The starting design is a nanobody that sits with all three CDR loops against a largely helical surface of Translation machinery-associated protein 16-like, from Hydroidolina. The structures and effects on binding described here all come from computer prediction, not from laboratory measurement.

The target sequence, possibly one domain of the protein: MPKAEKIKKGKSNKEIHPNSRKASQISKSIHKQEKKQKQKEHLNERQKALREKLFWFKCEIEPVKDKYSLIEVSELILKYINRFEKRIDEIEKLNKLNEELGRHGQAHSAEYSALKLVREKETNLINDGCFEAPDITNRVVVKVLRDWSGELKDLPKIKLKCFKKMSGNSEDNILQ

The starting nanobody: EVQLVESGGGLVQAGGSLRLSCVASGIFISMYTMAWYRQPPGNERDWVATIFYDRTFYADSVKGRFTVSRDNAKNTLYLQMNSLEPEDTATYYCWDLFNDIWGQGTLVTVSS

The predicted pose of the binder on its target:
């Protein structure tokens, strides 16, 4: 006799069969829904991070400049990657002073760790991979970026290009 | 959870000054682009000022009169408003670009 009968026969053993199967179906549905939600959240976070980067470039491009040379784009990209260096230096100076004074603990340790992680990730992308940035060597992209309102829905209109350090030329910080 | 809470609004006479604050939680404002917007009565939100790192940008209508700044230790964004005009009357919002989060707003009324 199925587990539903066991449920009906005793209050303590009431749902091994049909309620257990229904509970399993509900659990599977909840798990599937949670997985779909996590995937959607990851996509949203990637788009939001890209928007933050593109907004930085929007604010940096000059009002009257039609397009940028590869050298000029390289300079902007390196400026972007180094955007946290002043704050990192401030925290490091505070921590060094505290150590010299015999104090324990690290000032702003969660912030410091997050900043260094971003620096490391972006440095690895430019050195070994692909750093995505708006293709402002193209005057159409410069105009689209200049006119962009910052909204996520318009993000696909901004053409991106992959940039990385040129092989065999580590001293000049010239990108391709 | 990211939250932004504005304060410091109120009634002020034309020519006066006011400083708005935006206390952030759930993010480090040092890492993200932060902005001030305002919504005049019956109108759409207008951009006022943006800050990221040591860089600041202002709408032409407020340039020279308003200053955006932040205190990273207090995780607080500021808007110093000087030489206020009746046209500055609006609800002022801080905005976290990365999370697309707005505060509840603080009302500034500038009387003539």
């Amino acid at each position: 006799m199925p587990k539903a009968e066991k449920i009906k026969k005793g209050k303590s053993n009431k749902e091994i069969h049909p309620n257990s199967r229904k509970a399993s179906q509900i659990s599977k549905s909840i798990h599937k829904q949670e997985k779909k939600q996590k995937q959607k959240e990851h996509l949203n976070e990637r788009q939001k991070a890209l928007r933050e980067k593109l907004f930085w470039f929007k604010c940096e491009i000059e009002p009257v400049k039609d397009k940028y040379s590869l050298i000029e784009v390289s300079e902007l990209i390196l400026k972007y990657i180094n955007r946290f260096e002043k704050r990192i230096d401030e925290i490091e100076k505070l921590n060094k002073l505290n150590e010299e004074l015999g104090r324990h603990g690290q000032a702003h340790s969660a912030e410091y760790s997050a900043l260094k992680l971003v620096r490391e990730k972006e440095t690895n992308l430019i050195n070994d991979g692909c750093f995505e940035a708006p293709d402002i060597t193209n005057r159409v992209v410069v105009k689209v970026l200049r006119d962009w309102s910052g909204e996520l829905k318009d993000l696909p209109k901004i053409k991106l290009k992959c940039f990385k350090k040129m092989s065999g030329n580590s001293e000049d910080n010239i990108l391709q | 959870e990211v939250q932004l809470v504005e304060s410091g609004g109120g009634l002020v006479q034309a020519g006066g000054s006011l400083r708005l604050s935006c206390v952030a939680s759930g993010i480090f404002i040092s890492m993200y682009t932060m902005a001030w917007y305002r919504q005049p009565p019956g109108n759409e939100r207008d951009w006022v000022a943006t800050i990221f790192y040591d860089r600041t940008f202002y709408a032409d209508s407020v340039k020279g009169r308003f200053t955006v700044s932040r205190d990273n230790a207090k995780n607080t964004l500021y808007l110093q408003m000087n030489s206020l005009e009746p046209e500055d009357t609006a609800t002022y919002y801080c905005w976290d670009l990365f999370n697309d989060i707005w505060g509840q707003g603080t009302l500034v009324t500038v009387s003539s």

Residues are numbered sequentially along each chain, not by an antibody scheme. In CDR1, the binder's Phe28 rests on the target's Ala110 and Glu111, Met31 lies against Phe84, Ala114 and Leu115, and Thr33 hydrogen-bonds to Glu52. CDR2 covers the target's Trp56, Cys59, Glu60 and Arg83, while CDR3 runs from Lys48 to Phe55. Each design below is made from, and compared with, the best design so far.

Q: Say we engineer Y53E and F98Y into the binder. Is the prediction a gain, a loss, or no real change in binding?

A: A predicted gain. In CDR2, Tyr53 lies against the target's Arg83 and Phe84; Glu53 keeps Arg83 and trades Phe84 for a hydrogen bond to Trp56. In CDR3, Tyr98 rests on the target's Lys48 and Ala49 as Phe98 does, and its hydroxyl adds a hydrogen bond to Glu45. Either new bond could be responsible. Both edits are carried forward.

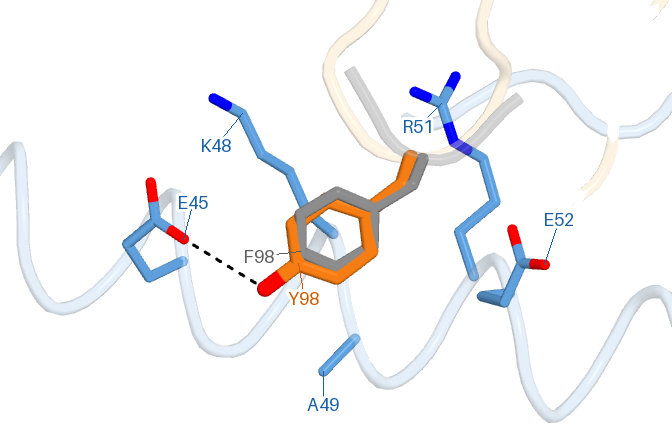
F98Y by the target's Glu45, Lys48, Ala49, Arg51 and Glu52, with the old side chain gray, the new one orange and target residues blue. Throughout, dashed lines are the polar contacts of just the one model drawn; some don't hold up in repeat predictions, and the text doesn't count them.

Q: Is the variant with M31I and R55K expected to be a weaker or stronger partner for the target?

A: Much weaker, the prediction suggests. Beforehand, Met31 touches the target's hydrophobic patch around Phe84, and Arg55 in CDR2 forms a salt bridge with Glu60. Afterwards, the binder cannot be placed reliably. Lysine keeps the charge, so branched isoleucine fitting the patch poorly is a plausible but unproven cause.

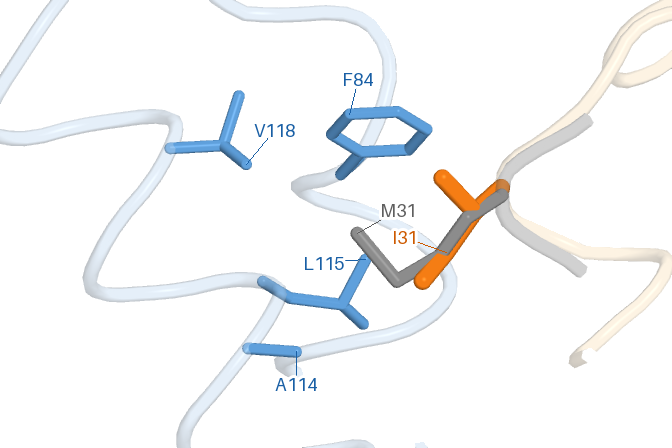
M31I beside the target's Phe84, Ala114, Leu115 and Val118.

Q: Do Y98D and N99D make this a weaker binder in the model?

A: Yes, a far weaker predicted binder, with no dependable pose. These CDR3 edits remove the Tyr98 ring and replace Asn99, which only grazes the target's Lys48. The added negative charges may be unwelcome near the target's Glu45 and Glu52.

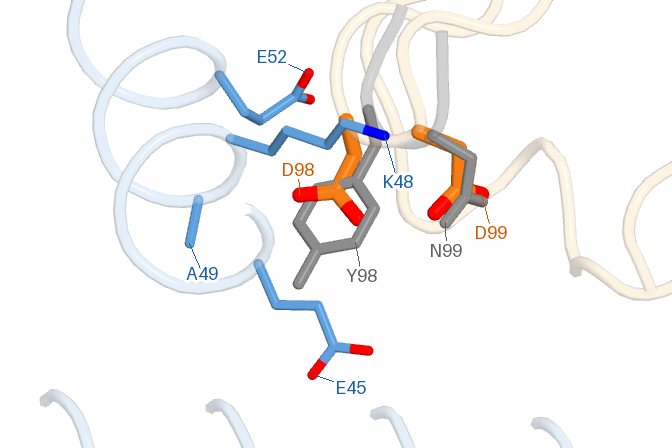
Y98D and N99D near the target's Glu45, Lys48, Ala49 and Glu52.

Q: Suppose we introduce D54E. Does computed binding rise, fall or hold?

A: No real change is predicted. Asp54 in CDR2 forms a salt bridge with the target's Lys86, and so does Glu54. The flexible lysine can presumably meet either length of acid. Asp54 stays.

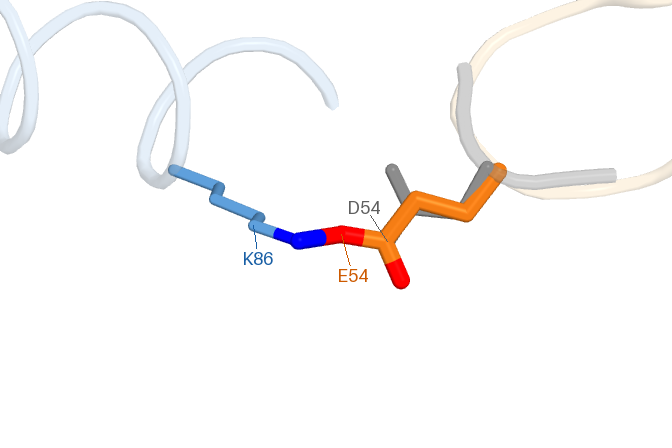
D54E next to the target's Lys86.

Q: Is the M31L variant modelled as a weaker or stronger partner?

A: Far weaker, it appears from the model. Leu31 keeps the target's Leu115 but loses Phe84 and Ala114. Leucine is hydrophobic and similar in size to methionine, so the problem is probably shape: a forked side chain cannot reach across the patch as a flexible, unbranched one does.

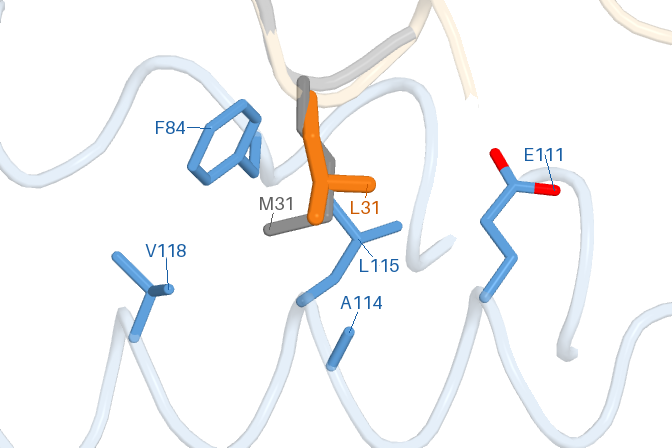
M31L among the target's Phe84, Glu111, Ala114, Leu115 and Val118.

Q: Would you expect L97F to weaken binding?

A: Not weaker; predicted to be stronger, in fact. Leu97 in CDR3 makes a backbone hydrogen bond to the target's Arg51 and nestles against Arg51, Glu52 and Phe55. Phe97 keeps all this and also reaches Gly150 in a target loop, while the binder's Asn99 gains a hydrogen bond to Lys48. The larger ring seems to fill the space better, and it is carried forward.

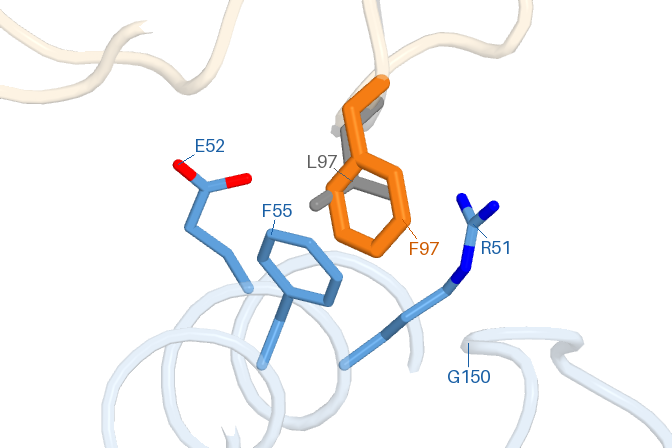
L97F with the target's Arg51, Glu52, Phe55 and Gly150.

Q: Say we make S30Y and Y98W together. Gain, loss, or no real change in predicted binding?

A: A large predicted loss, and the pose becomes uncertain. Ser30 in CDR1 ordinarily touches the target's Arg87 and hydrogen-bonds to Glu111, where tyrosine may be too bulky. Tryptophan lacks the hydroxyl that Tyr98 offers the target's Glu45. Either edit could do the damage.

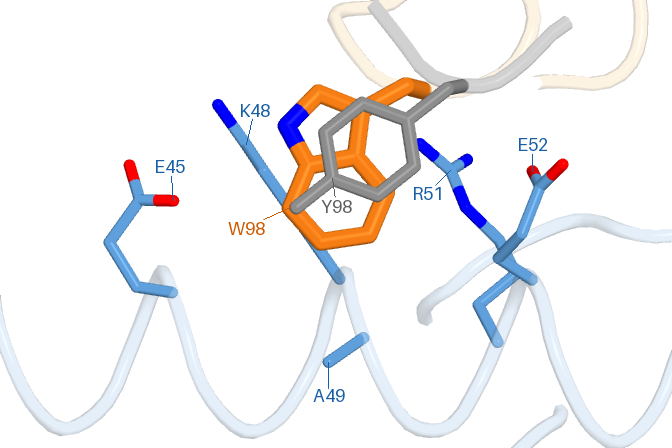
Y98W beside the target's Glu45, Lys48, Ala49, Arg51 and Glu52.

Q: With R55Q and Y98N, is the computed partnership weaker or stronger?

A: Much weaker, by the computation. Gln55 hydrogen-bonds to the target's Trp56 and Glu60, but gives up Arg55's salt bridge and its bond to the Cys59 backbone. Asn98 loses the bond to Glu45 and merely brushes Lys48, Ala49 and Glu52. Elsewhere, the binder's Met31 leaves Phe84, Thr33 leaves Phe55 and Asn99 lets go of Lys48. New contacts, including a salt bridge from the binder's Asp100 to Arg51, evidently do not compensate.

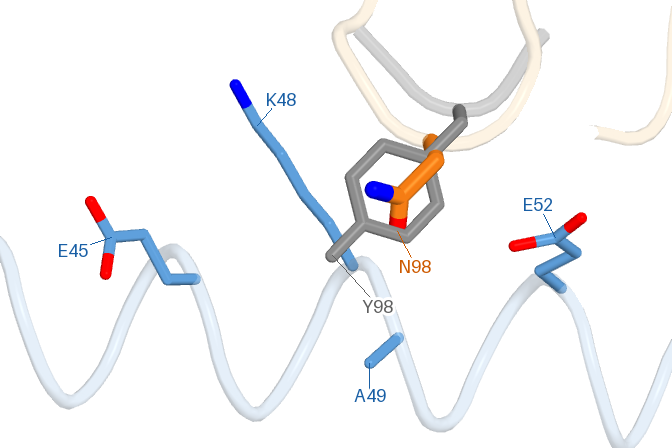
Y98N near the target's Glu45, Lys48, Ala49 and Glu52.

Q: Does pairing F28Y with Y98N weaken predicted binding?

A: Yes, the prediction is far weaker, and no trustworthy pose emerges. F28Y adds a hydroxyl to the ring that rests on the target's Ala110 and Glu111, and Y98N again removes the ring beside Lys48 and Ala49. Sharing Y98N with the previous design makes that edit a suspect, though it is not tested alone.

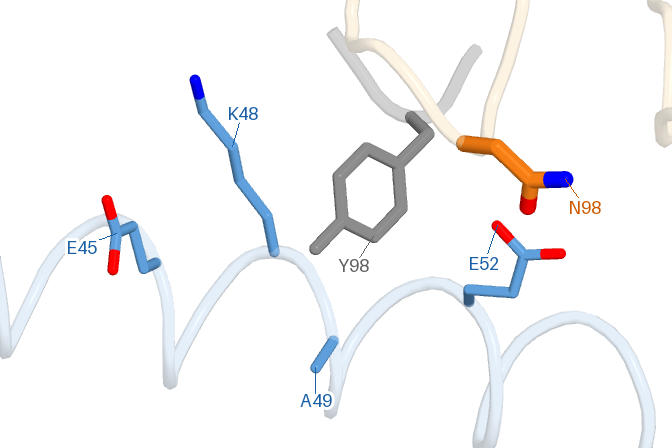
Y98N and the target's Glu45, Lys48, Ala49 and Glu52.

Q: Say we build in T50V and W95Y. Does the model give a gain, a loss, or no real change?

A: No real change in predicted binding. Thr50 in CDR2 and Trp95 in CDR3 only skim the target. Val50 sits more closely on the target's Phe55 and Tyr95 hydrogen-bonds to Arg51, but the binder's Asn99 loses its bond to Lys48. These shifts may cancel, and neither edit is kept.

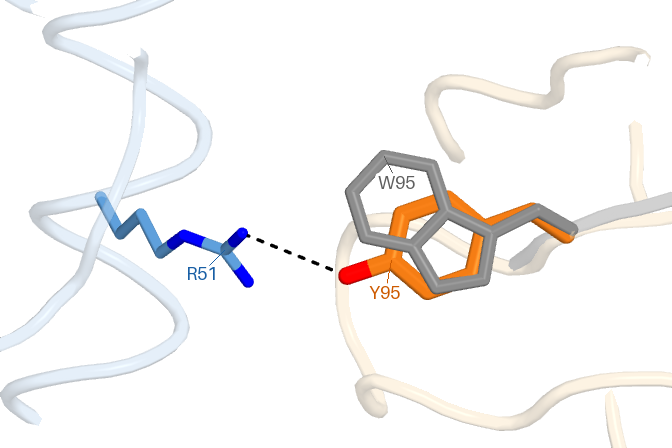
W95Y next to the target's Arg51.

Q: Is the M31F variant a weaker or stronger partner in the prediction?

A: Far weaker, the model indicates. Phe31 touches the target's Ala114 and Leu115 but, like leucine, misses Phe84. A rigid ring apparently cannot follow the contour that methionine does, so hydrophobicity alone seems insufficient here.

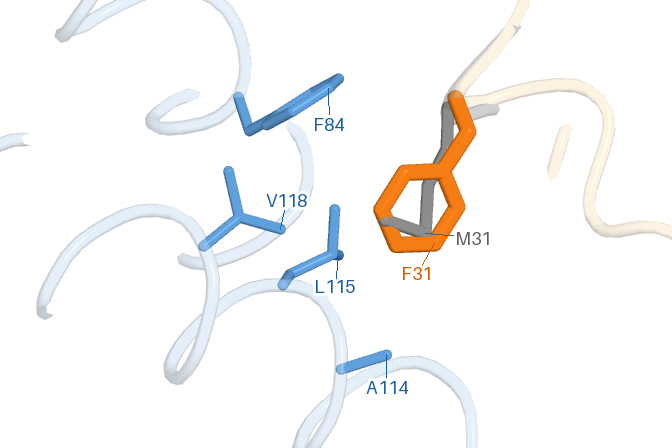
M31F among the target's Phe84, Ala114, Leu115 and Val118.

Q: Are S30P and D54N expected to make this a weaker binder?

A: Yes, much weaker in the model, which cannot settle on a pose. Proline removes the Ser30 hydroxyl that can bond to the target's Glu111, and constrains the CDR1 backbone. Asparagine removes the charge that pairs Asp54 with the target's Lys86. Their shares of the loss cannot be separated.

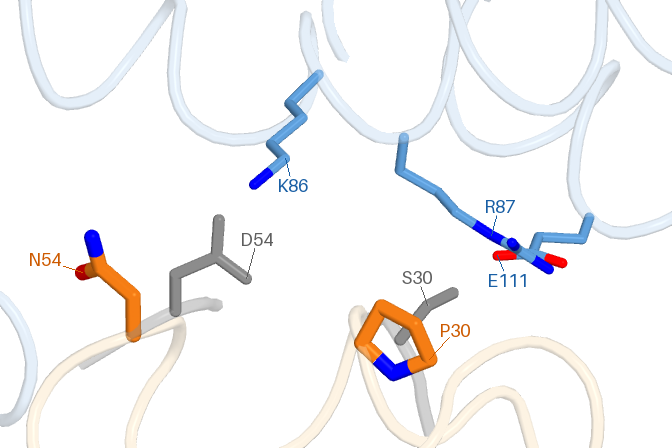
S30P and D54N with the target's Lys86, Arg87 and Glu111.

Q: Suppose we combine F52N and R55K. Is a gain, a loss, or no real change predicted?

A: A predicted gain. In CDR2, Asn52 touches the target's Trp56 and Cys59 just as Phe52 does, so a ring seems unnecessary there. Lys55 drops the bond to the Cys59 backbone but lies against Glu60 and keeps that salt bridge. In CDR1, Phe28 now reaches the target's Ala114 and Tyr32 meets Glu52, perhaps because the binder seats more snugly. Both edits are carried forward. Tolerance of R55K here also points toward M31I as the cause of their earlier joint loss.

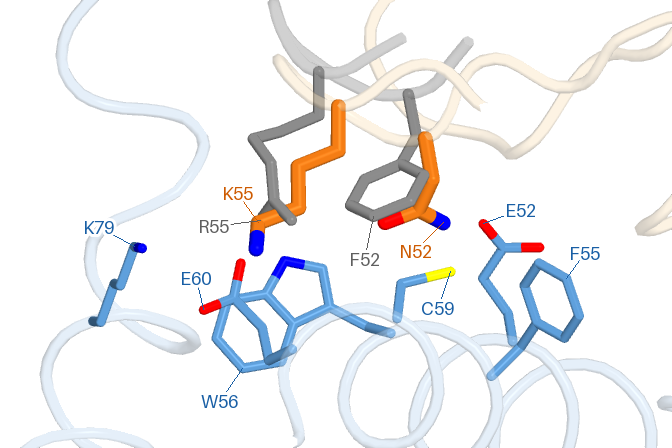
F52N and R55K by the target's Glu52, Phe55, Trp56, Cys59, Glu60 and Lys79.

Q: Is the F97G variant computed to be a weaker or stronger partner?

A: Weaker, it appears from the prediction. Gly97 retains the backbone hydrogen bond to the target's Arg51 but loses all the ring's packing, from Arg51 to Gly150. The binder's Asn52 and Lys55 also loosen against Trp56 and Glu60, although Asp54 regains its salt bridge with Lys86. This supports the ring itself contributing to the fit.

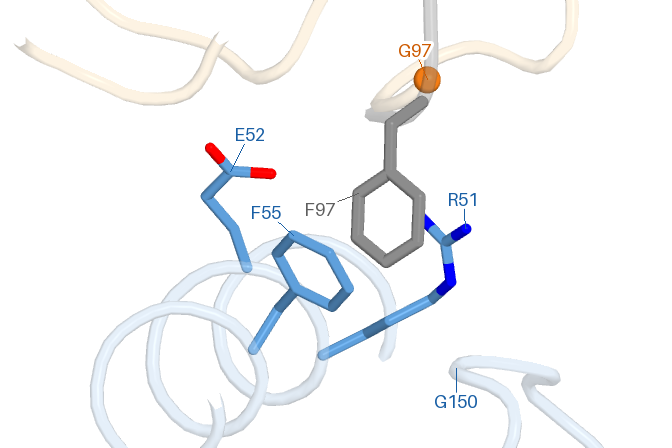
F97G with the target's Arg51, Glu52, Phe55 and Gly150.

Q: Do the reversions K55R and F97L weaken modelled binding?

A: Yes, a weaker binder is predicted. Arg55 keeps the salt bridge to the target's Glu60 and leans on Trp56, but Leu97 loses Gly150 and the backbone bond to Arg51. The recent CDR1 contacts disappear and Asn52 leaves Trp56, while the binder's Glu53 gains a salt bridge with Arg83. The loss fits the preference for Phe97, though Arg55 may contribute.

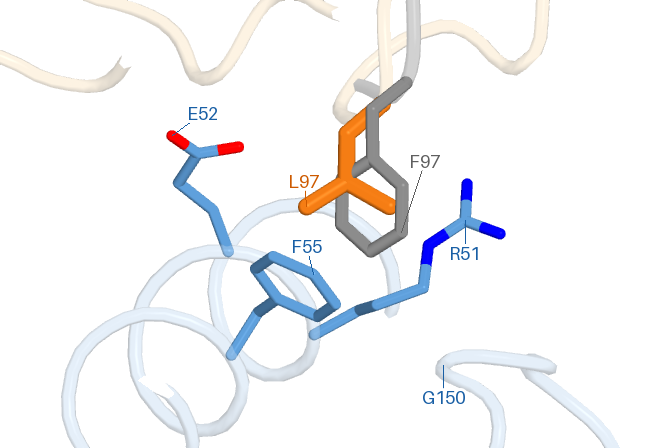
F97L beside the target's Arg51, Glu52, Phe55 and Gly150.

Q: Say we engineer in N52K and E53M. Gain, loss, or no real change in expected binding?

A: A predicted loss. Lys52 keeps the target's Trp56 and Cys59 and adds a salt bridge to Glu60. Met53 lies against Arg83 and Phe84 and removes a negative charge near Glu60, but forfeits the hydrogen bond to Trp56. Elsewhere, the binder's Asp54 pairs with Lys86, Lys55 nears the like-charged Lys79, Tyr32 leaves Glu52 and Phe97 leaves Gly150. With such mixed changes, the contacts give no clear explanation.

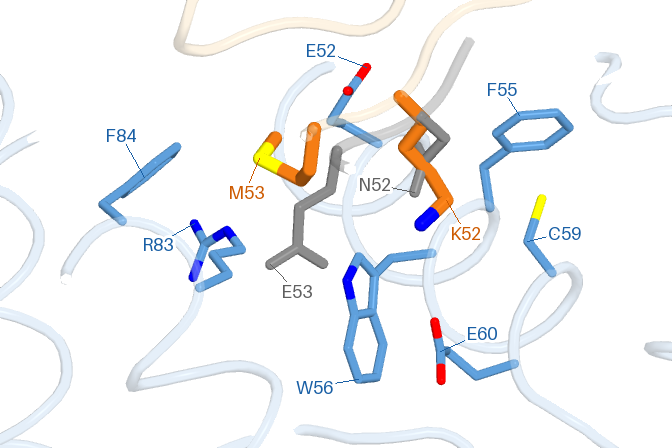
N52K and E53M among the target's Glu52, Phe55, Trp56, Cys59, Glu60, Arg83 and Phe84.

The best design overall carries F52N, Y53E, R55K, L97F and F98Y. It has a confidently modelled interface and is predicted to bind far better than the start.

Its sequence: EVQLVESGGGLVQAGGSLRLSCVASGIFISMYTMAWYRQPPGNERDWVATINEDKTFYADSVKGRFTVSRDNAKNTLYLQMNSLEPEDTATYYCWDFYNDIWGQGTLVTVSS

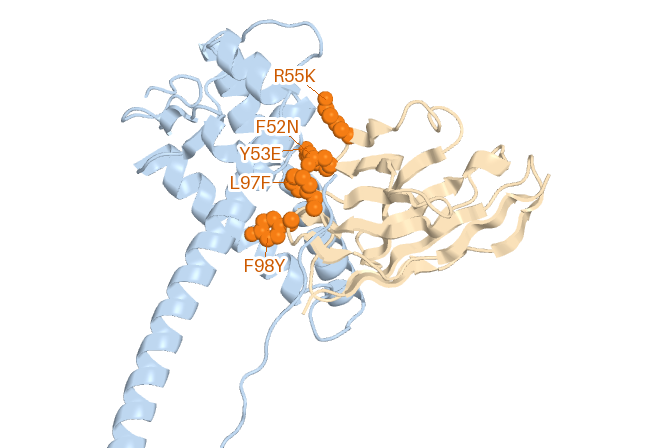
The final complex, with the target pale blue, the binder pale orange and side chains that differ from the start as orange spheres.

For this target, the predictions most clearly favor flexible, unbranched Met31 across the target's Phe84, Ala114 and Leu115, and aromatic Phe97 between its Phe55 and Gly150. On evidence from paired edits, they also favor Tyr98 reaching Glu45, small polar Ser30 at Glu111, and a CDR2 with compact Asn52, Glu53 bonding to Trp56 and a positive charge at 55 facing Glu60. Thr33 anchors the binder to Glu52, though it is never varied, and positions 50, 54 and 95 seem to tolerate conservative swaps. The predictions argue against branched or aromatic residues at 31, shrinking 97, replacing Tyr98 or Ser30, and assuming that an extra salt bridge will make up for lost packing.